Side-chain replacements in a minibinder against a thioredoxin domain-containing protein

The starting design is a 65-residue minibinder that lays three strands and their neighboring loops across helices and loops of its target, a thioredoxin domain-containing protein from Actinomycetes.

Target sequence: MTDPERHVYGRPDAPVTVLEFGDLECPYCRATAPVLRELVDTSDGRVRLVWRHFPLFEVHPYALAAALAAEAAGAHGKFWEMHDELLSHQDRLADQDLRAAALALGLDPDEVAGDGAQGYAPGISDDYTAGIELGVRGTPTLFVDGVRFHGKPTLERLREAVAVVA

Starting design: MKVYVAIEDDGKLYVKSLNEEEFIKFTDEMLKEQGLSEEERKKIIKERVKKLKEKYGNYSVVYRR

In silico complex, binder last:
């Protein structure tokens, strides 16, 4: 069973967790990423971000391959670097692009893409199953300490949600 | 070229990496389970293989059961 909190940004012991079910090909996840990063960075260690994969396979043809690449990077301590790279270049998620991203991060491209990346699928499967069980149907879906966040994820509204649960 | 195939079955996700020949066999089996005729299956498979080649081989395809 894969660790559901294997991808944490911020202090692992922060009192408030923002859980994101996300898709690396999703434009809304791209737009939300800097907001979540600022939320954590300006929280004085009170908020952490956890990413779990929820690839929207039917609309995003490269989402699964991108998630596998990020998992492979995570195995070498580079999850958030790969996460940011792939979200910033969502028009570059083909096999050769994932391999180039791996090289830029000092990773083995054959582990990040193609046959070598398939072994990272269980974590994505566990994340997806958890999302389905929690009623996730699209991305990004955010939970603040287990409470489903609704509406546009602006910094102000996320800070309000964090303050309510804190 | 490799195709990542995701199979969703009762809320669980299974992922396989298939070469073209394996993808064709797998797709034919799944379409058979859906009750499609041999001619319908051949037509669909031909279209999907064409898409696979146009997308540089890391295009994901989802089969739901």
């Amino acid at each position: 069973m894969t660790d559901p909190e294997r991808h944490v940004y911020g202090r692992p012991d922060a009192p408030v967790t923002v859980l994101e079910f996300g898709d690396l090909e999703c434009p809304y996840c791209r737009a939300t990423a800097p907001v979540l990063r600022e939320l954590v960075d300006t929280s004085d260690g009170r908020v952490r971000l956890v990413w779990r994969h929820f690839p929207l396979f039917e609309v995003h043809p490269y989402a699964l391959a991108a998630a596998l690449a990020a998992e492979a990077a995570g195995a070498h301590g580079k999850f958030w670097e790969m996460h940011d790279e792939l979200l910033s270049h969502q028009d570059r998620l083909a096999d050769q692009d994932l391999r180039a991203a791996a090289l830029a991060l000092g990773l083995d491209p054959d582990e990040v893409a193609g046959d070598g990346a398939q072994g990272y699928a269980p974590g994505i499967s566990d994340d997806y199953t958890a999302g389905i069980e929690l009623g996730v149907r699209g991305t990004p879906t955010l939970f603040v300490d287990g409470v489903r966040f609704h509406g546009k994820p602006t910094l102000e509204r996320l800070r309000e949600a964090v303050a309510v649960v804190a | 070229m490799k195709v990542y195939v995701a199979i969703e079955d009762d809320g669980k996700l299974y992922v396989k990496s298939l070469n073209e020949e394996e993808f064709i066999k797998f797709t034919d089996e799944m379409l058979k389970e859906q009750g499609l005729s041999e001619e319908e299956r051949k037509k669909i498979i031909k279209e999907r293989v064409k898409k696979l080649k146009e997308k540089y081989g890391n295009y994901s395809v989802v089969y739901r059961r």

Binder Y4, A6, L13, V15 and V62 cover a largely nonpolar surface that includes target F57, L64, L68, A121 and Y128. Binder K2 and R64 form salt bridges with target D115 and E58, respectively.

Every structure and binding outcome here comes from computation, not experiment. Each step modifies the parent, meaning the best design so far. Residues belong to the binder unless marked as the target's.

1. Does V to R at position 15 undermine what the parent does well? Prediction: Yes, binding weakens, and the parent stays. V15, on the second strand, rests against target L64 and A121. The variant cannot be placed reliably, perhaps because a long, charged arginine suits this nonpolar patch poorly.

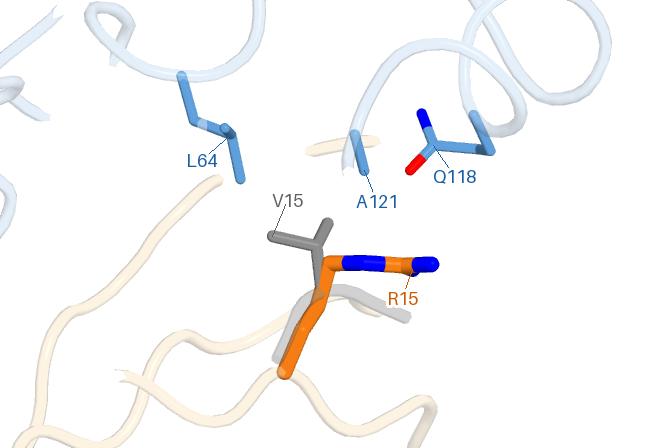
V to R at position 15, with the old side chain gray, the new one orange, and target L64, Q118 and A121 blue. Dashes in these pictures mark polar contacts in a single prediction; a bond that most other predictions lack is treated as absent in the text.

2. What do L to K at position 13 and S to E at position 60 do to binding? Prediction: They impair it and are dropped. L13 lies against target F57, S125 and Y128, while S60 hydrogen-bonds to the backbone of target P61. No dependable arrangement emerges; either new charge could be costly beside nonpolar groups.

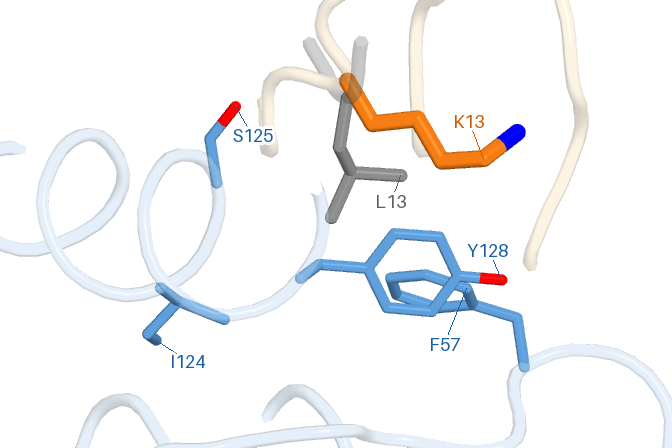
L to K at position 13, with target F57, I124, S125 and Y128.

3. Is the variant with K to F at position 55 and N to D at position 58 an improvement? Prediction: No, it is worse and is discarded. Loop residue K55 only grazes target Y62, but N58 hydrogen-bonds to the backbone of target L93 and D95. Aspartate lacks asparagine's donor group, which may matter, though the variant's placement is uncertain.

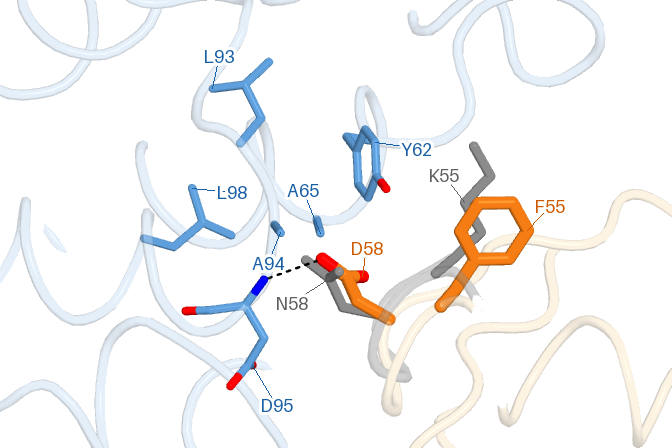
K to F at position 55 and N to D at position 58, with target Y62, L93 and D95.

4. Claim: with S to W at position 60, the design binds about as well as the parent. True or false? Prediction: True, so the parent stays. This third-strand tryptophan covers target L64, A65 and L68, but Y4 loses those same contacts and the hydrogen bonds to target P61 disappear. Gains and losses seem to cancel.

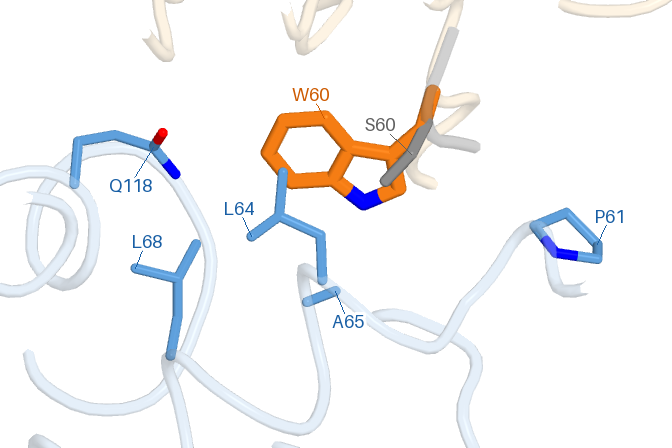
S to W at position 60, with target P61, L64, A65 and L68.

5. Could Y to K at position 4 and N to L at position 58 cost the binder some grip? Prediction: Yes, the grip loosens, and neither is kept. First-strand Y4 covers target L64, A65 and L68 and hydrogen-bonds to the backbone of target G114. The variant finds no clear seat, possibly for want of that ring or the amide of N58.

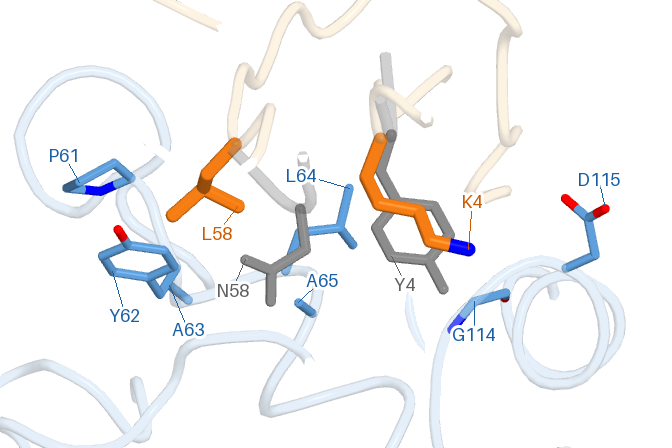
Y to K at position 4 and N to L at position 58, overlaid on the parent's pose, with target Y62, L64 and G114.

6. Does S to I at position 17 undermine the parent's strengths? Prediction: No, it builds on them greatly and gives the new parent. This second-strand position trades a hydrogen bond to target D115 for packing against target G114 and A117, keeping its backbone bond to target Q118. Added nonpolar burial probably outweighs the lost bond. Elsewhere, Y56 engages target P61 and Y62 and E8 reaches target F57, while Y4 loses some packing.

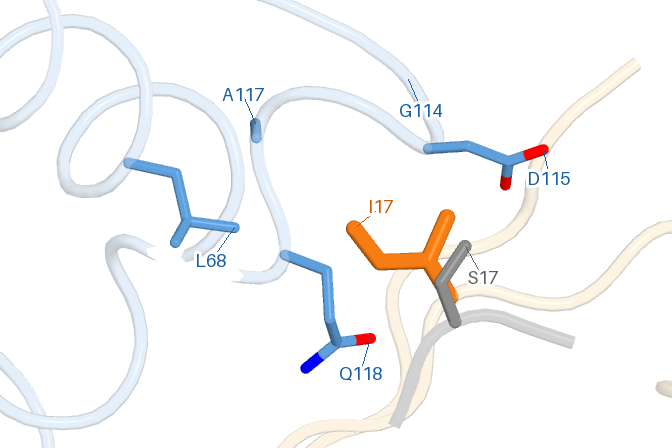
S to I at position 17, with target G114, D115, A117 and Q118.

7. What do L to Y at position 13 and V to Y at position 15 do to binding? Prediction: They impair it severely and are dropped. Both original side chains meet the target helix bearing A121, S125 and Y128. Bulkier rings may crowd the strand away from it, but the modelled complex is too uncertain to tell.

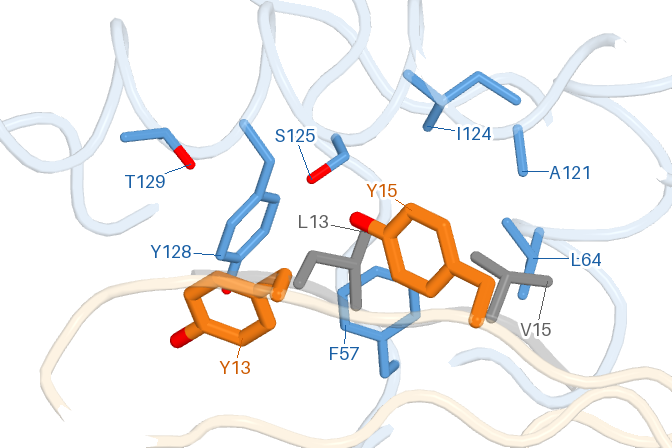
L to Y at position 13 and V to Y at position 15, with target F57, L64, A121 and Y128.

8. Do I to V at position 17 and V to L at position 61 improve on the parent? Prediction: No, they set it back, so the parent stays. The shorter V17 retains target G114 and Q118 but misses target A117. Position 61 makes no lasting contact either way, so the trimmed side chain is the likelier cause, though it is not tested alone.

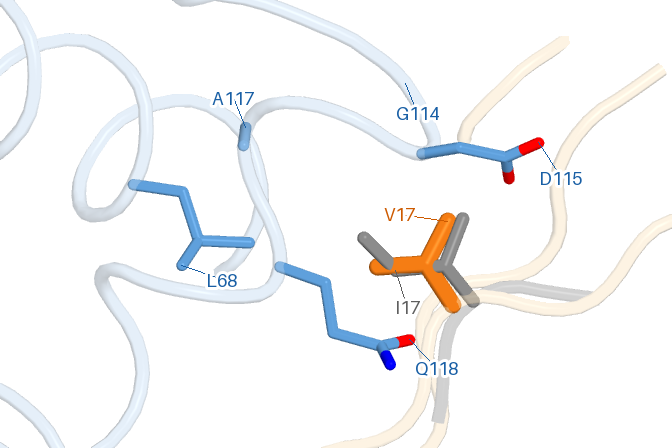
I to V at position 17, with target G114, A117 and Q118.

9. Claim: E to D at position 8 with Y to F at position 56 leaves binding about equal. True or false? Prediction: False; the variant binds far worse and is discarded. E8 leans on target F57 and Y128, and Y56 on target P61 and Y62. Shortening the acid or removing the hydroxyl might be responsible, but no trustworthy pose distinguishes them.

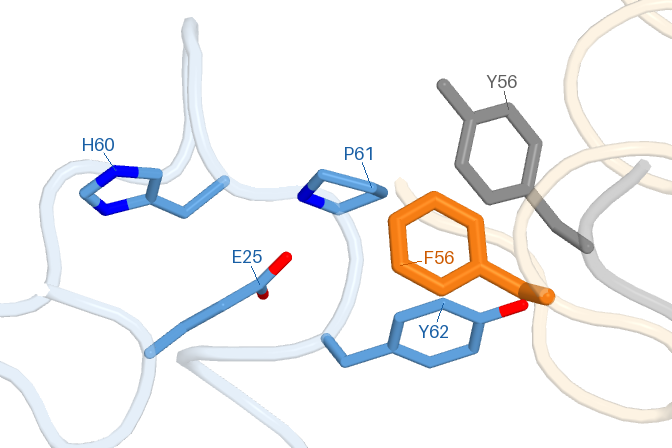
Y to F at position 56, overlaid on the parent's pose, with target H60, P61 and Y62.

10. Could Y to F at position 4 and A to Y at position 6 cost some grip? Prediction: Yes, a great deal, and neither is kept. Phenylalanine cannot make the side-chain hydrogen bond from Y4 to target G114, and tyrosine may not fit where little A6 meets target F57. How the variant sits is unresolved.

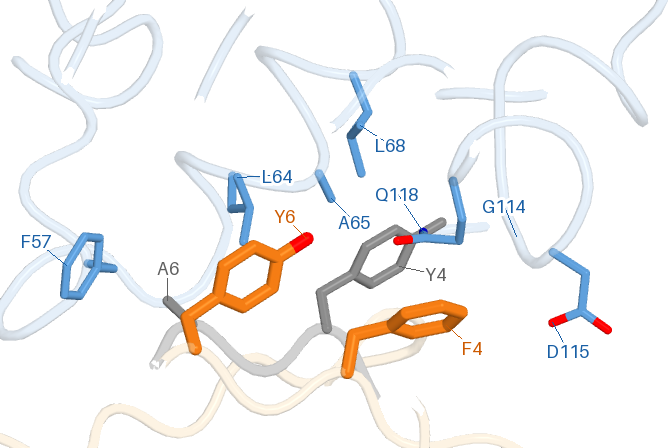
Y to F at position 4 and A to Y at position 6, with target F57, L64 and G114.

11. Does Y to F at both positions 4 and 56 undermine the parent? Prediction: Yes, badly, so the parent stays. Only the hydroxyls are removed, yet the binder no longer docks convincingly. Y56 bonds to target Y62 through its own backbone, so the hydroxyl linking Y4 to target G114 is the more obvious suspect, without being isolated.

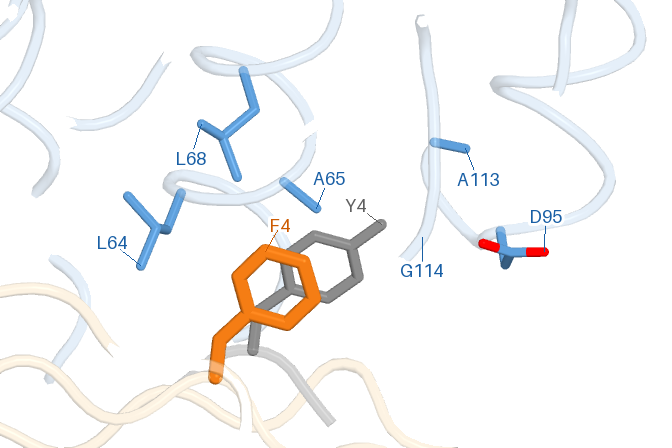
Y to F at position 4, with target A65, L68, D95 and G114.

12. What do K to R at position 2 and L to Y at position 13 do to binding? Prediction: They impair it sharply and are dropped. R2 preserves the salt bridge with target D115, but Y13 loses leucine's packing against target F57 and S125. E8 also leaves target F57 and Y128, and Y4 loses its bond to target G114. The larger ring may shift the sheet, although arginine could contribute.

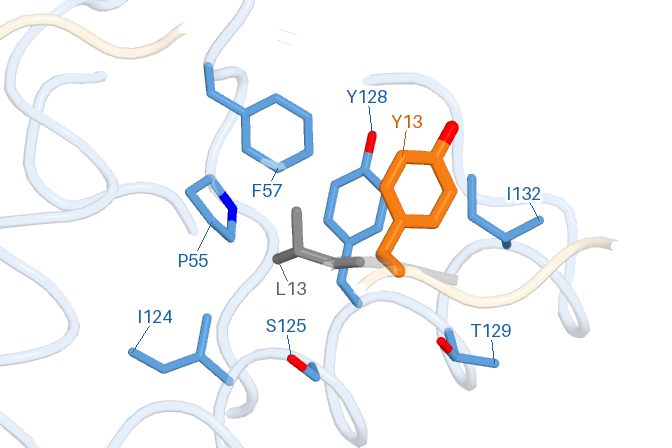
L to Y at position 13, with target F57, S125, Y128 and T129.

13. Is the variant with K to N at position 16 and G to W at position 57 an improvement? Prediction: No, it is roughly equal, and the parent stays. Position 16 only brushes target Q118 either way, and W57 finds no steady partner. Nearby, Y56 loses contacts with target P61 and Y62 but gains target A94, while N58 gains target Y62 and A65, apparently an even trade.

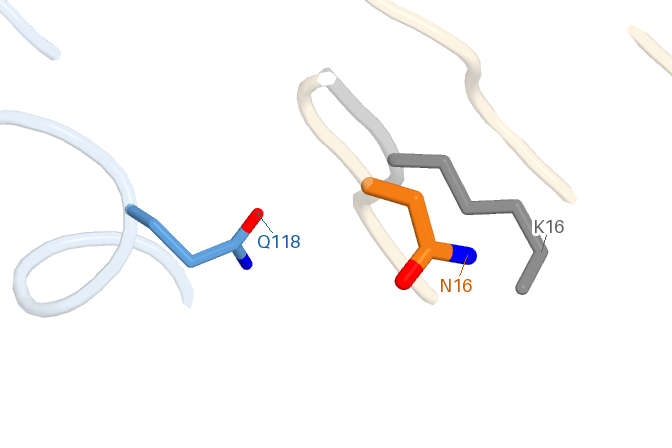
K to N at position 16, with target Q118.

14. Claim: Y to N at position 4 with Y to K at position 56 matches the parent. True or false? Prediction: False; the variant binds far worse and is discarded. Y4 rests on target A65 and L68, and Y56 on target P61 and Y62. Polar replacements probably cover these surfaces poorly, though the new contacts cannot be assigned reliably.

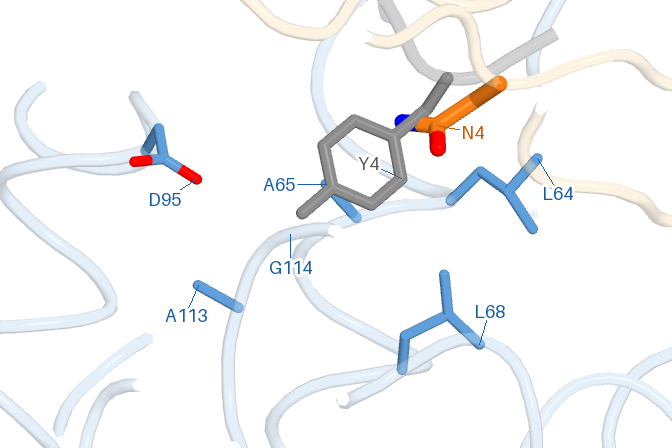
Y to N at position 4, with target A65, L68 and G114.

15. Could K to E at position 50 and N to G at position 58 cost some grip? Prediction: No, the grip tightens, and this becomes the parent. G58 gives up close packing against target D95, which now hydrogen-bonds with Y4, while Y56 loses its hold on target P61 and Y62. Glycine may make room for the new bond. Position 50, on the second helix, has no steady contact, but its charge reversal could also matter.

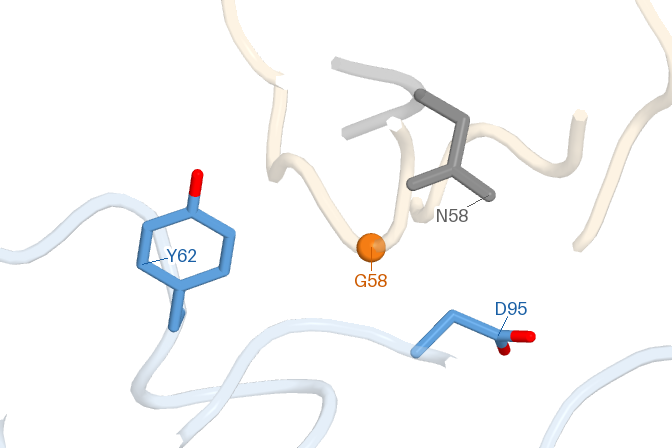
N to G at position 58, with the old binder overlaid on the new pose beside target Y62 and D95.

16. Do L to S at position 13 and Y to N at position 56 undermine the parent? Prediction: Yes, severely, and both are dropped. Y56 now merely skims the target, whereas L13 still fits against target F57, S125 and Y128. Losing leucine's nonpolar bulk is the likelier explanation, though the variant has no well-defined placement.

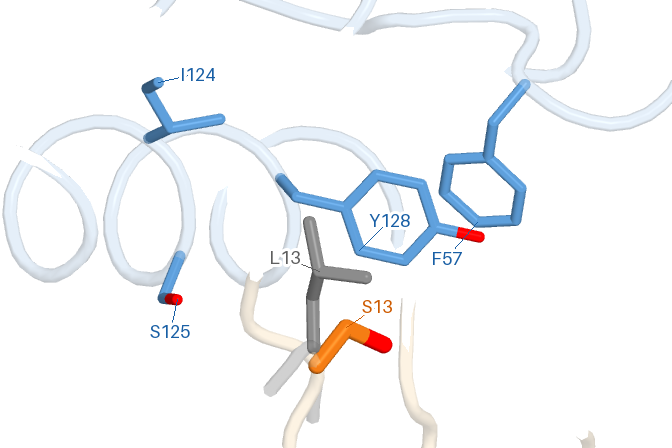
L to S at position 13, overlaid on the parent's pose, with target F57, S125 and Y128.

17. What do G to A at position 11 and I to M at position 17 do to binding? Prediction: They impair it greatly, so the parent stays. Loop residue A11 adds contact with target I132, but M17 loses packing against target A117 and Q118. Hydrogen bonds from Y4 to target D95 and V15 to target Q118 also vanish. Flexible methionine may fit less snugly than isoleucine, or alanine may strain the loop.

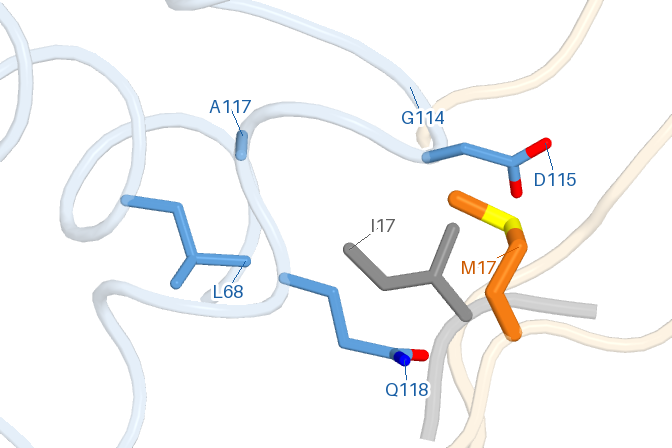
I to M at position 17, with target G114, A117 and Q118.

18. Do G to P at position 57 and V to F at position 62 improve on the parent? Prediction: Yes, and both are carried forward. Where glycine hardly made contact, P57 settles against target D95 with a backbone-to-backbone hydrogen bond. F62 keeps valine's partners, target F57 and E58. Y56 regains target Y62 and L13 reaches target I124, though G11 loses its bond to target T129. A stiffer loop, a broader side chain or both may help.

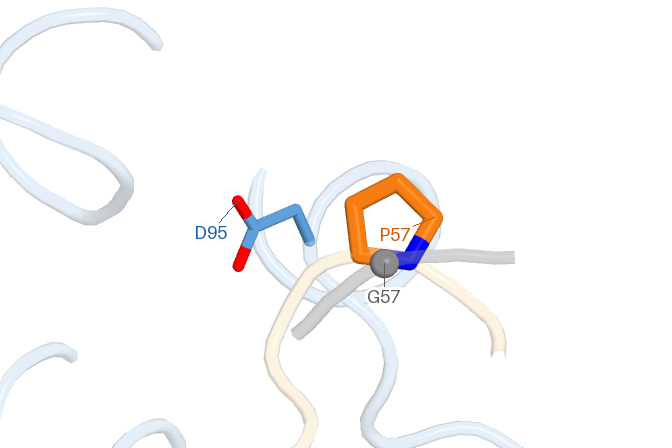
G to P at position 57, with target D95.

19. Claim: A to E at position 6 leaves binding about equal. True or false? Prediction: False; the variant binds far worse and is discarded. A6 tucks its methyl group against target F57. Glutamate yields no credible pose, probably because it forces a larger, charged group against that ring.

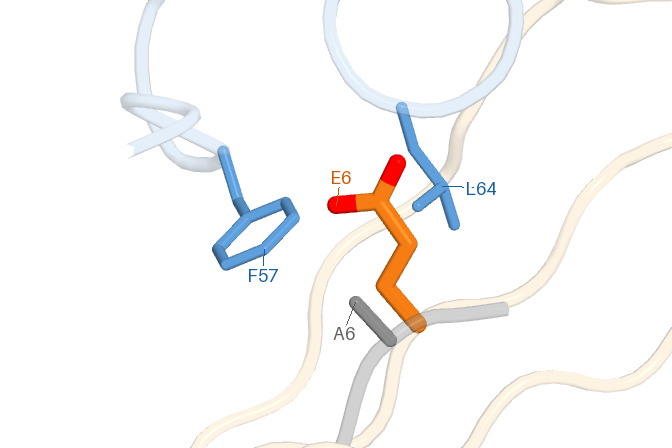
A to E at position 6, with target F57 and L64.

The best design overall comes from step 18 and is predicted to bind far better than the start, with a confidently modelled interface. It carries I17, E50, P57, G58 and F62.

Final design: MKVYVAIEDDGKLYVKILNEEEFIKFTDEMLKEQGLSEEERKKIIKERVEKLKEKYPGYSVFYRR

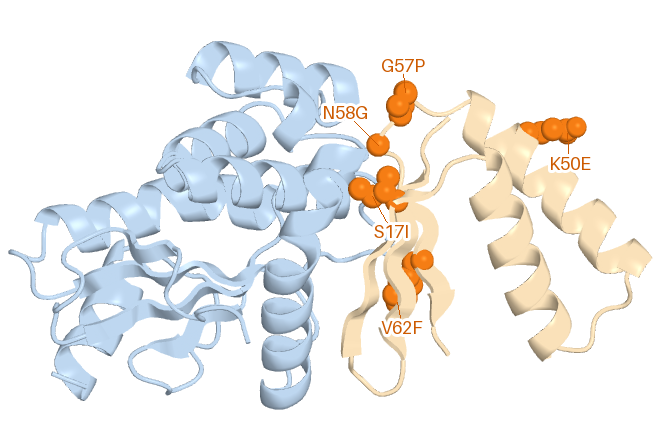
The final complex, with the target pale blue, the binder pale orange and side chains that differ from the start as orange spheres.

The predictions favor closely sized nonpolar side chains on the binder's sheet: small A6 against target F57, L13 against target F57 and Y128, V15 against target L64 and A121, and I17 against target G114, A117 and Q118. Isoleucine at 17 is the only gain traced to a single replacement. They also favor tyrosine at 4, which combines ring packing with hydrogen bonds to target D95 and G114, although it is only ever replaced alongside another residue.

Around this core, the favored design has Y56, P57 and G58 in the loop near target Y62 and D95, and F62 over target F57 and E58; the gains there come from paired replacements. It retains the bonds from S60 to target P61 and the salt bridges from K2 and R64 to target D115 and E58.

The predictions disfavor glutamate at 6 and arginine at 15. With less certainty, because the replacements are paired, they also disfavor tyrosine at 6, 13 or 15, polar residues at 13, valine or methionine at 17, and losing the tyrosine at 4. Extra bulk that merely takes over a neighbor's contacts, as tryptophan does at 60, brings no predicted benefit.